User: The target is the hydrogenase maturation factor HypA from Bacteroidota.

Target sequence: MKKKHMHELSIAVNIVEIAEEEAKRAGVGEVLEITLEIGSLSGIVREALEFALGEAKKDSVLQNSEIKITEIKAMAKCSSCGNEFEAREVYDPCTKCDNPFSDIISGKDLVVRSIVI

Starting nanobody, numbered sequentially rather than by an antibody scheme: QVKLQQSGGGLVQPGGSLRLSCAASESASNIYRMGWYRQAPGNQRELVATISSGGITNYADSVKGRFTISRDNAKNTVYLQMNNLEPGDTAVYYCNLVLLRETGILVKYWGQGTQVTVSS

In silico complex, binder last:
Amino acid sequence: MKKKHMHELSIAVNIVEIAEEEAKRAGVGEVLEITLEIGSLSGIVREALEFALGEAKKDSVLQNSEIKITEIKAMAKCSSCGNEFEAREVYDPCTKCDNPFSDIISGKDLVVRSIVI
Amino acid sequence: QVKLQQSGGGLVQPGGSLRLSCAASESASNIYRMGWYRQAPGNQRELVATISSGGITNYADSVKGRFTISRDNAKNTVYLQMNNLEPGDTAVYYCNLVLLRETGILVKYWGQGTQVTVSS
């Protein structure tokens, strides 16, 4: 439990750092909103991230911000036929041609989607 | 420091015209999209028009044919030409700037707002 959630704490600290950099560029002390997208193959536990953000955002530009979190399905592209399909596991075969090799093209990570100044 | 400076607006009679301007301090190479939104009292802020860095425009149905969005990339400025104004166009108009960072993050800025009032 604790060891698994150290990953989310590191992510939360990085999110705060990104917001601090953008606030500095804009010359403001607070960010109005930040939107995060959690990929289904990211391995991130949403509740653990929310807890980590609640701690990391204290005394930062995110302290009073609206934080929006959206979960997205991972997508893969077949290396053989080019078919794009939902990847429920990293090594799912192509849904069209059953080729076992594909590239994850989205949904493998957490992404900061947008920041409102 | 990134800033948006809006100008234009004011009081106009129905059928009249106004032109809004919004100048951004950020270089055109970083600008992903600019646009105009409006908010009347008691309503949520609504889209009026957007223009992409490549010049692709999009308009709310309520303003099509009457409003024209344009931009001057050299000046990082967006314009909204509003013709044939109606009382329903009365609102505070906000300039919106969207920057795309190399990281893929969209950074959104709002102008201070300018009042447009259409009244006889």

Expert: All structures and outcomes here are computed, with each verdict resting on a predicted interface score rather than an experiment.

User: What happens with I105S+L106R, in the nanobody's CDR3?

Expert: This candidate is far inferior by the score and has no reliable placement on the target. In the parent, Ile105 rests against the target's Val112 and Ile115, while Leu106 touches Ser114 and forms backbone hydrogen bonds with Arg113 and Ile115. Serine gives up hydrophobic surface, and arginine brings a positive charge near the target's Arg113. Either could be responsible.

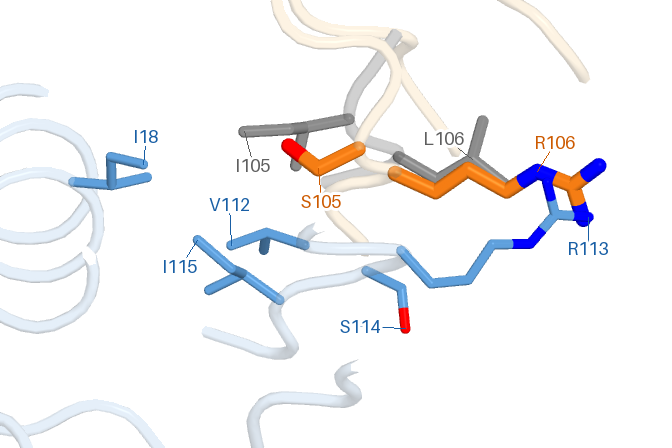
I105S+L106R overlaid on the parent's pose near Val112, Arg113 and Ile115, with old side chains gray, new ones orange and target residues blue. Here and below, any dashes link polar atoms that lie close in one sampled model; the description keeps to bonds found in a majority of the models.

User: What about Y109G?

Expert: By the score it is far inferior, and the model cannot dock it with confidence. The parent's Tyr109 lies against Ile117, the target's last residue. Glycine removes that ring and loosens the backbone, so the loss probably reflects both missing packing and a floppier CDR3.

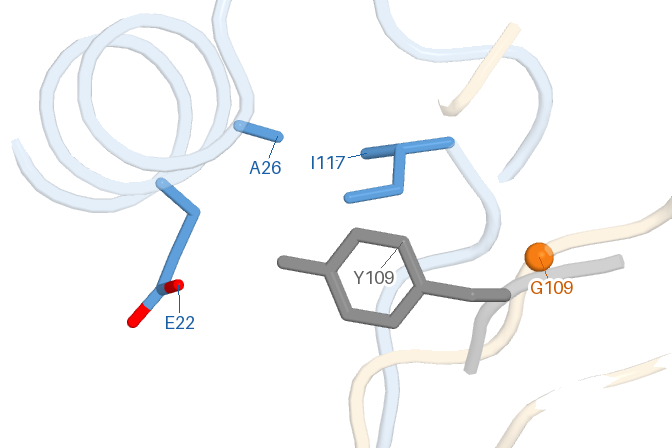
Y109G beside the target's Glu22, Ala26 and Ile117.

User: How does L99E+L106E+K108E fare?

Expert: It is superior by the score and becomes the parent. Position 99 has no lasting target contact before or after. Glu106 keeps the backbone bonds to the target's Arg113 and Ile115, though the Ser114 contact drops out. Glu108, like the lysine, bonds to the backbone of Ile115 and Ile117 and leans on Val116. CDR3 thus pairs with the target's terminal strand much as in a beta sheet. Added negative charge might suit the nearby Arg113, but no new salt bridge appears, and no single mutation can take the credit.

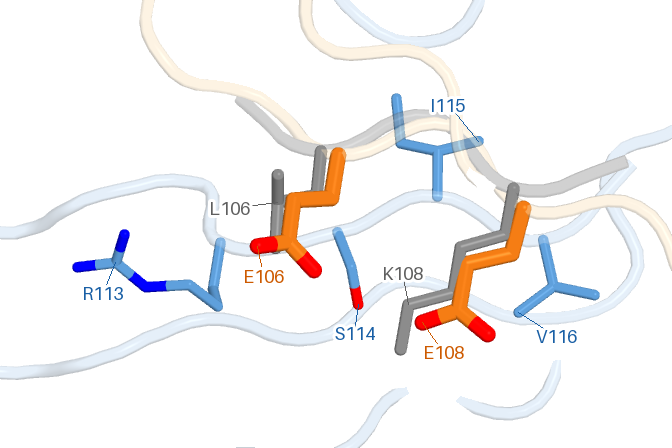
L106E and K108E along the target's Arg113, Ser114, Ile115 and Val116.

User: And E106W+V107E?

Expert: The score rates it far inferior, with no dependable pose. In this parent, Glu106 takes part in the strand pairing and Val107 touches the target's Ile117. Glutamate at 107 would put a charge against that hydrophobic residue and near the target's acidic Glu22. That is a plausible cause, although the bulky tryptophan may also interfere.

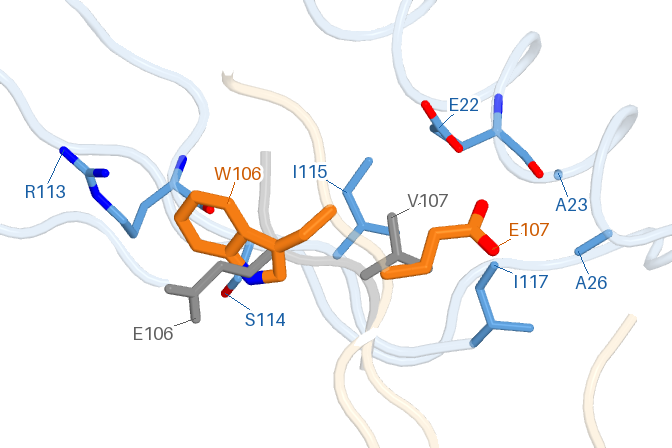
E106W+V107E overlaid on the parent's pose near the target's Glu22, Arg113, Ile115 and Ile117.

User: What does E108D do?

Expert: It is inferior by the score. Asp108 retains the backbone bonds to the target's Ile115 and Ile117 and the contact with Val116, but the nanobody's Arg101 stops resting against the target's Arg25. The charge is unchanged, so the likelier explanation is that aspartate is shorter and less suited to a beta strand.

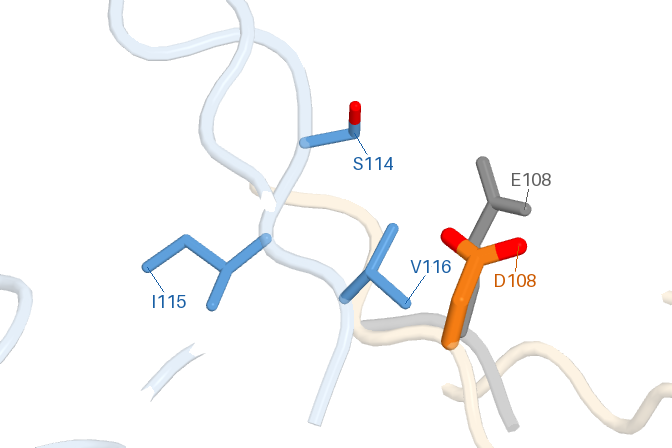
E108D next to the target's Ser114, Ile115 and Val116.

User: How about R101V+I105V?

Expert: This pair comes out inferior by the score. The nanobody's Arg101 reaches a target helix, forming a salt bridge with Glu22 despite lying close to the positive Arg25. Val101 still touches Glu22 but cannot pair with its charge. Val105 keeps the target's Val112 and Ile115 and adds Ser114, while the nanobody's Tyr109 loses Ile117. The missing salt bridge is a reasonable suspect, though it is not isolated here.

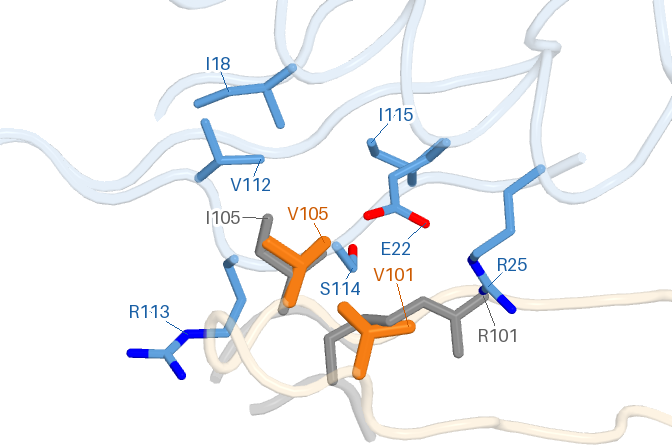
R101V+I105V among the target's Glu22, Arg25, Val112 and Ile115.

User: What comes of I105D?

Expert: The candidate is far inferior by the score, and no convincing complex emerges. Ile105 covers the target's Val112 and Ile115. Aspartate would press a charge onto those greasy side chains, probably shedding water with nothing to compensate.

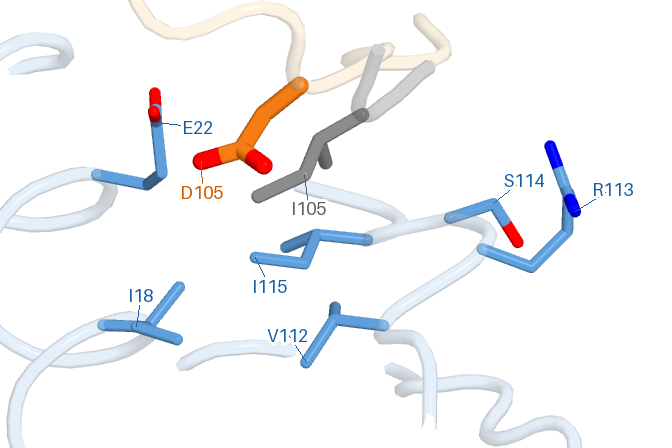
I105D overlaid on the parent's pose near the target's Ile18, Val112 and Ile115.

User: What about R101D+E108I?

Expert: By the score this is far inferior, and its position on the target is uncertain. Asp101 replaces the salt bridge to the target's Glu22 with a likely repulsion. Ile108 replaces a glutamate that pairs with the target strand beside Val116, where a hydrophobic residue seems reasonable. Chemistry points toward the charge reversal, but this candidate cannot separate the two.

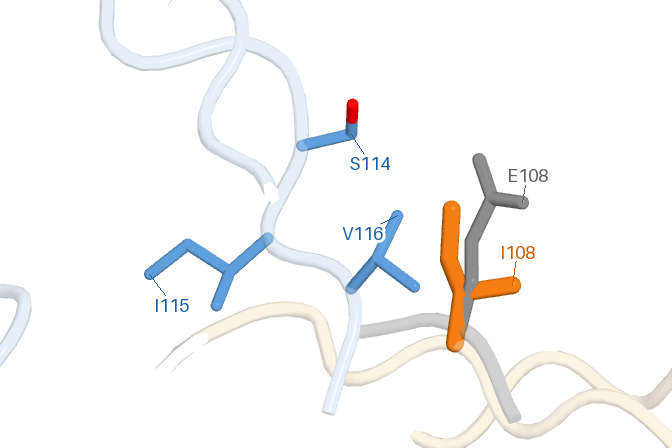
E108I from this candidate, overlaid on the parent's pose beside the target's Ser114, Ile115 and Val116.

User: And R101H+E106L+E108I?

Expert: It ranks far inferior by the score, again without a trustworthy pose. Histidine is shorter than arginine and mostly neutral, so it is unlikely to sustain the salt bridge to the target's Glu22. The other mutations strip two negative charges from the residues that pair with the target strand. Their separate effects are unresolved.

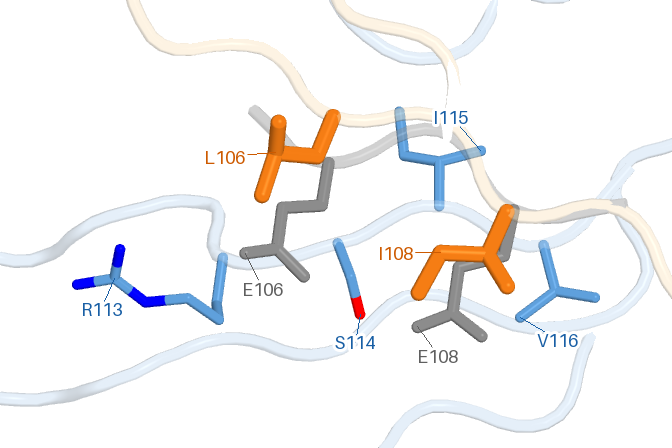
E106L and E108I overlaid on the parent's pose along the target's Arg113 to Val116.

User: How does G104S do?

Expert: It is inferior by the score. Glycine and serine at this CDR3 position both only graze the target's Arg113, so the contacts do not explain the drop. The loop may need a backbone shape that glycine adopts more easily.

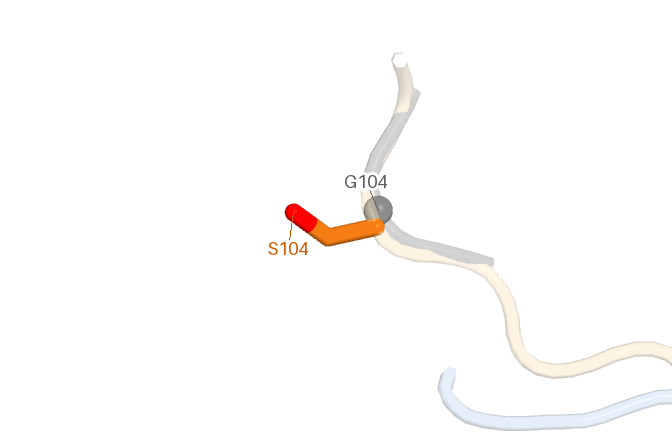
G104S, with no target residue near enough to be drawn.

User: What happens with I105T+V107I+Y109H?

Expert: It is about level by the score, so the parent stays. Thr105, branched like isoleucine, keeps the target's Val112 and Ile115, adds Ser114 and hydrogen-bonds to the Val112 backbone. Ile107 reaches the target's Glu22 and Ile115 as well as Ile117, and His109 still lies against Ile117. The nanobody's Arg101 loses its packing with Arg25. Gains and losses may cancel, or each change may simply be mild.

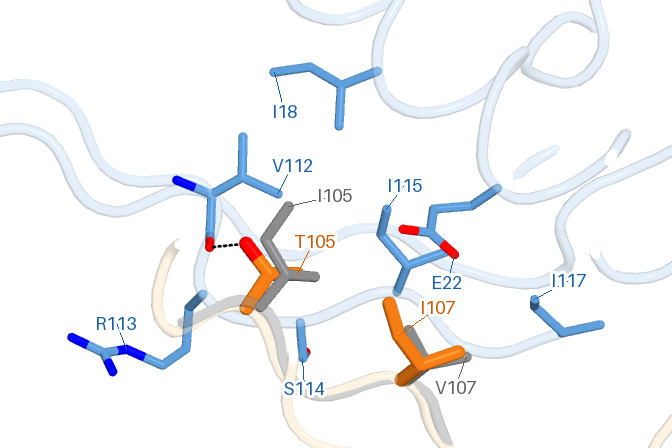
I105T and V107I near the target's Glu22, Val112, Ile115 and Ile117.

User: What about R101M+I105V+E108P?

Expert: The score puts it far inferior, and the nanobody docks differently. Met101 leaves the target's Glu22 and only brushes Asn14 and Ile18. Val105 shifts to the target's Leu110, and Pro108 to Val111. Proline lacks the amide hydrogen needed for the strand pairing at 108, and methionine cannot form a salt bridge, so the original arrangement probably loses two anchors at once.

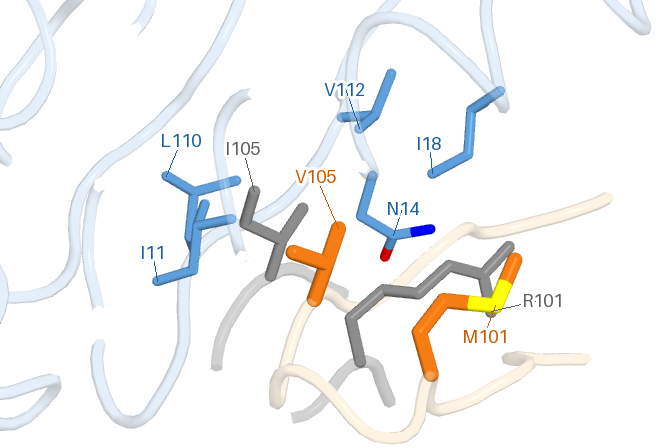
R101M and I105V, with the parent overlaid on the new pose, near the target's Asn14, Ile18 and Leu110.

User: What does E108I do alone?

Expert: It is superior by the score and is carried forward as the parent. Ile108 makes the same backbone bonds to the target's Ile115 and Ile117 and the same contact with Val116. The gain plausibly comes from a branched, strand-favoring side chain that better matches a hydrophobic neighbor. It also suggests that the earlier candidates containing E108I suffer from their other mutations, R101D in one and R101H or E106L in the other.

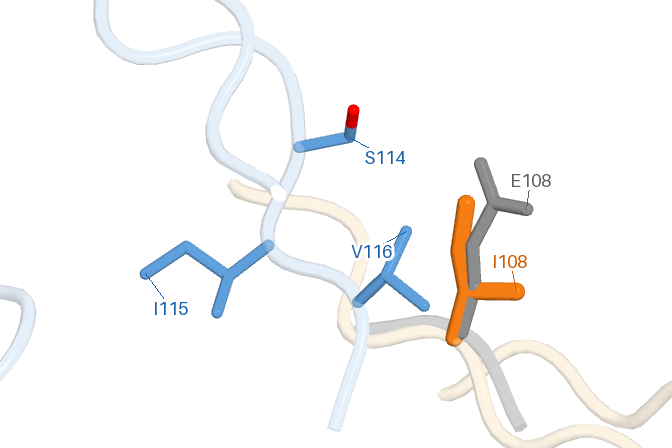
E108I beside the target's Ser114, Ile115 and Val116.

User: And E99L+V107I?

Expert: By the score this candidate is superior, and it takes over as the parent. Position 99 returns to leucine, still without a stable target contact. Where Val107 touches only the target's Ile117, Ile107 also reaches Glu22 and Ile115, spanning helix and strand. That fuller packing is the visible explanation, but Leu99 could help indirectly by shaping the loop.

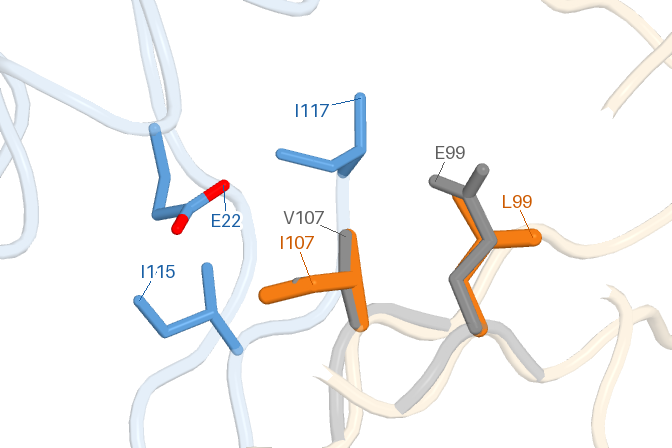
E99L+V107I, shown with the target's Glu22, Ile115 and Ile117.

User: How does E106L+I108F fare?

Expert: It is far inferior by the score, although both positions keep their backbone bonds. Leu106 loses the contact that this parent's Glu106 makes with the target's Ser114. Phe108 touches Ser114 as well as Val116, and the nanobody's Gln1 gains a contact with the target's Gly27. These small shifts do not explain so large a drop. Losing the acid near Arg113 or accommodating a bulky ring could contribute.

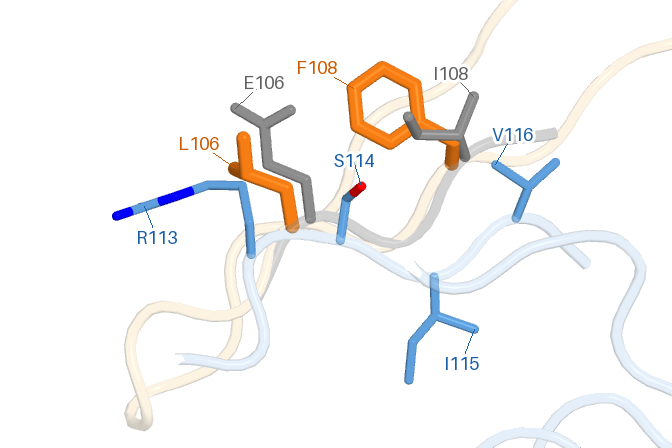
E106L+I108F along the target's Arg113, Ser114, Ile115 and Val116.

User: What about N30Y+I56S?

Expert: It is essentially unchanged by the score, and the parent is kept. Position 30 in CDR1 and position 56 in CDR2 make no consistent target contact before or after, which fits an interface dominated by CDR3.

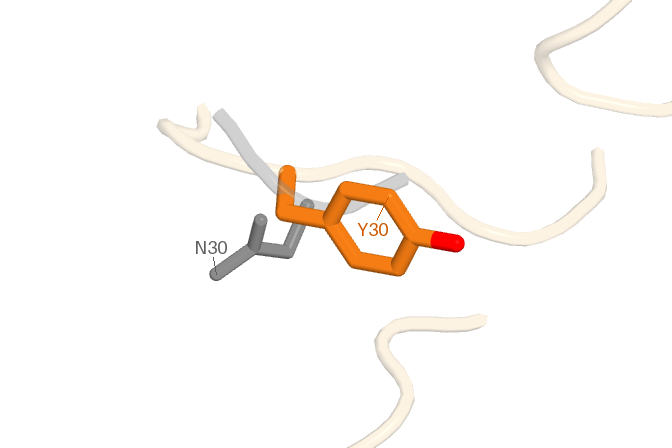
N30Y, with no target residue within drawing range.

User: Which design is best overall, and what does this target want?

Expert: The best is the E99L+V107I candidate, which differs from the start by L106E+V107I+K108I. It is far superior to the start by the score, and its predicted interface is moderately confident.

Final sequence: QVKLQQSGGGLVQPGGSLRLSCAASESASNIYRMGWYRQAPGNQRELVATISSGGITNYADSVKGRFTISRDNAKNTVYLQMNNLEPGDTAVYYCNLVLLRETGIEIIYWGQGTQVTVSS

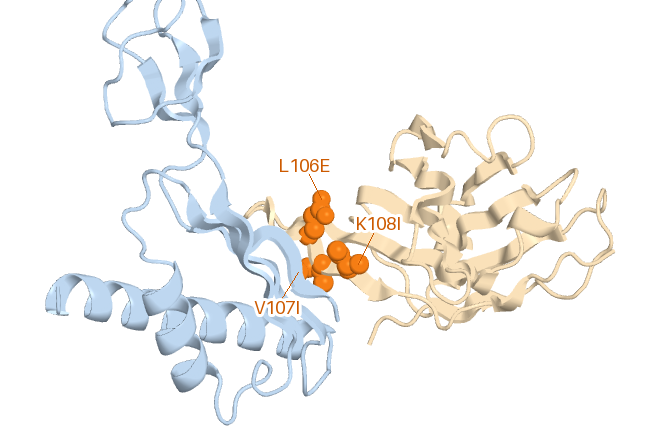
The final complex, with the target pale blue, the nanobody pale orange and side chains that differ from the start as orange spheres.

The predictions favor a CDR3 that lies along the target's terminal strand, with nanobody positions 106 and 108 bonding to the backbone of Arg113, Ile115 and Ile117. Glutamate appears to suit 106, though it is never changed alone. Isoleucine at 108, beside the target's Val116, beats glutamate, which beats aspartate.

They also favor a branched, uncharged residue at 105 against the target's Val112 and Ile115, isoleucine at 107 between helix and strand, and a ring at 109 against Ile117. Arg101 supplies the salt bridge to the target's Glu22, and every candidate replacing it ranks lower, albeit alongside other mutations. Glycine is preferred to serine at 104.

The clearest things to avoid are aspartate at 105 and glycine at 109. On evidence from combined mutations, the predictions also disfavor acids at 101 or 107, proline at 108, and large aromatics at 106 or 108.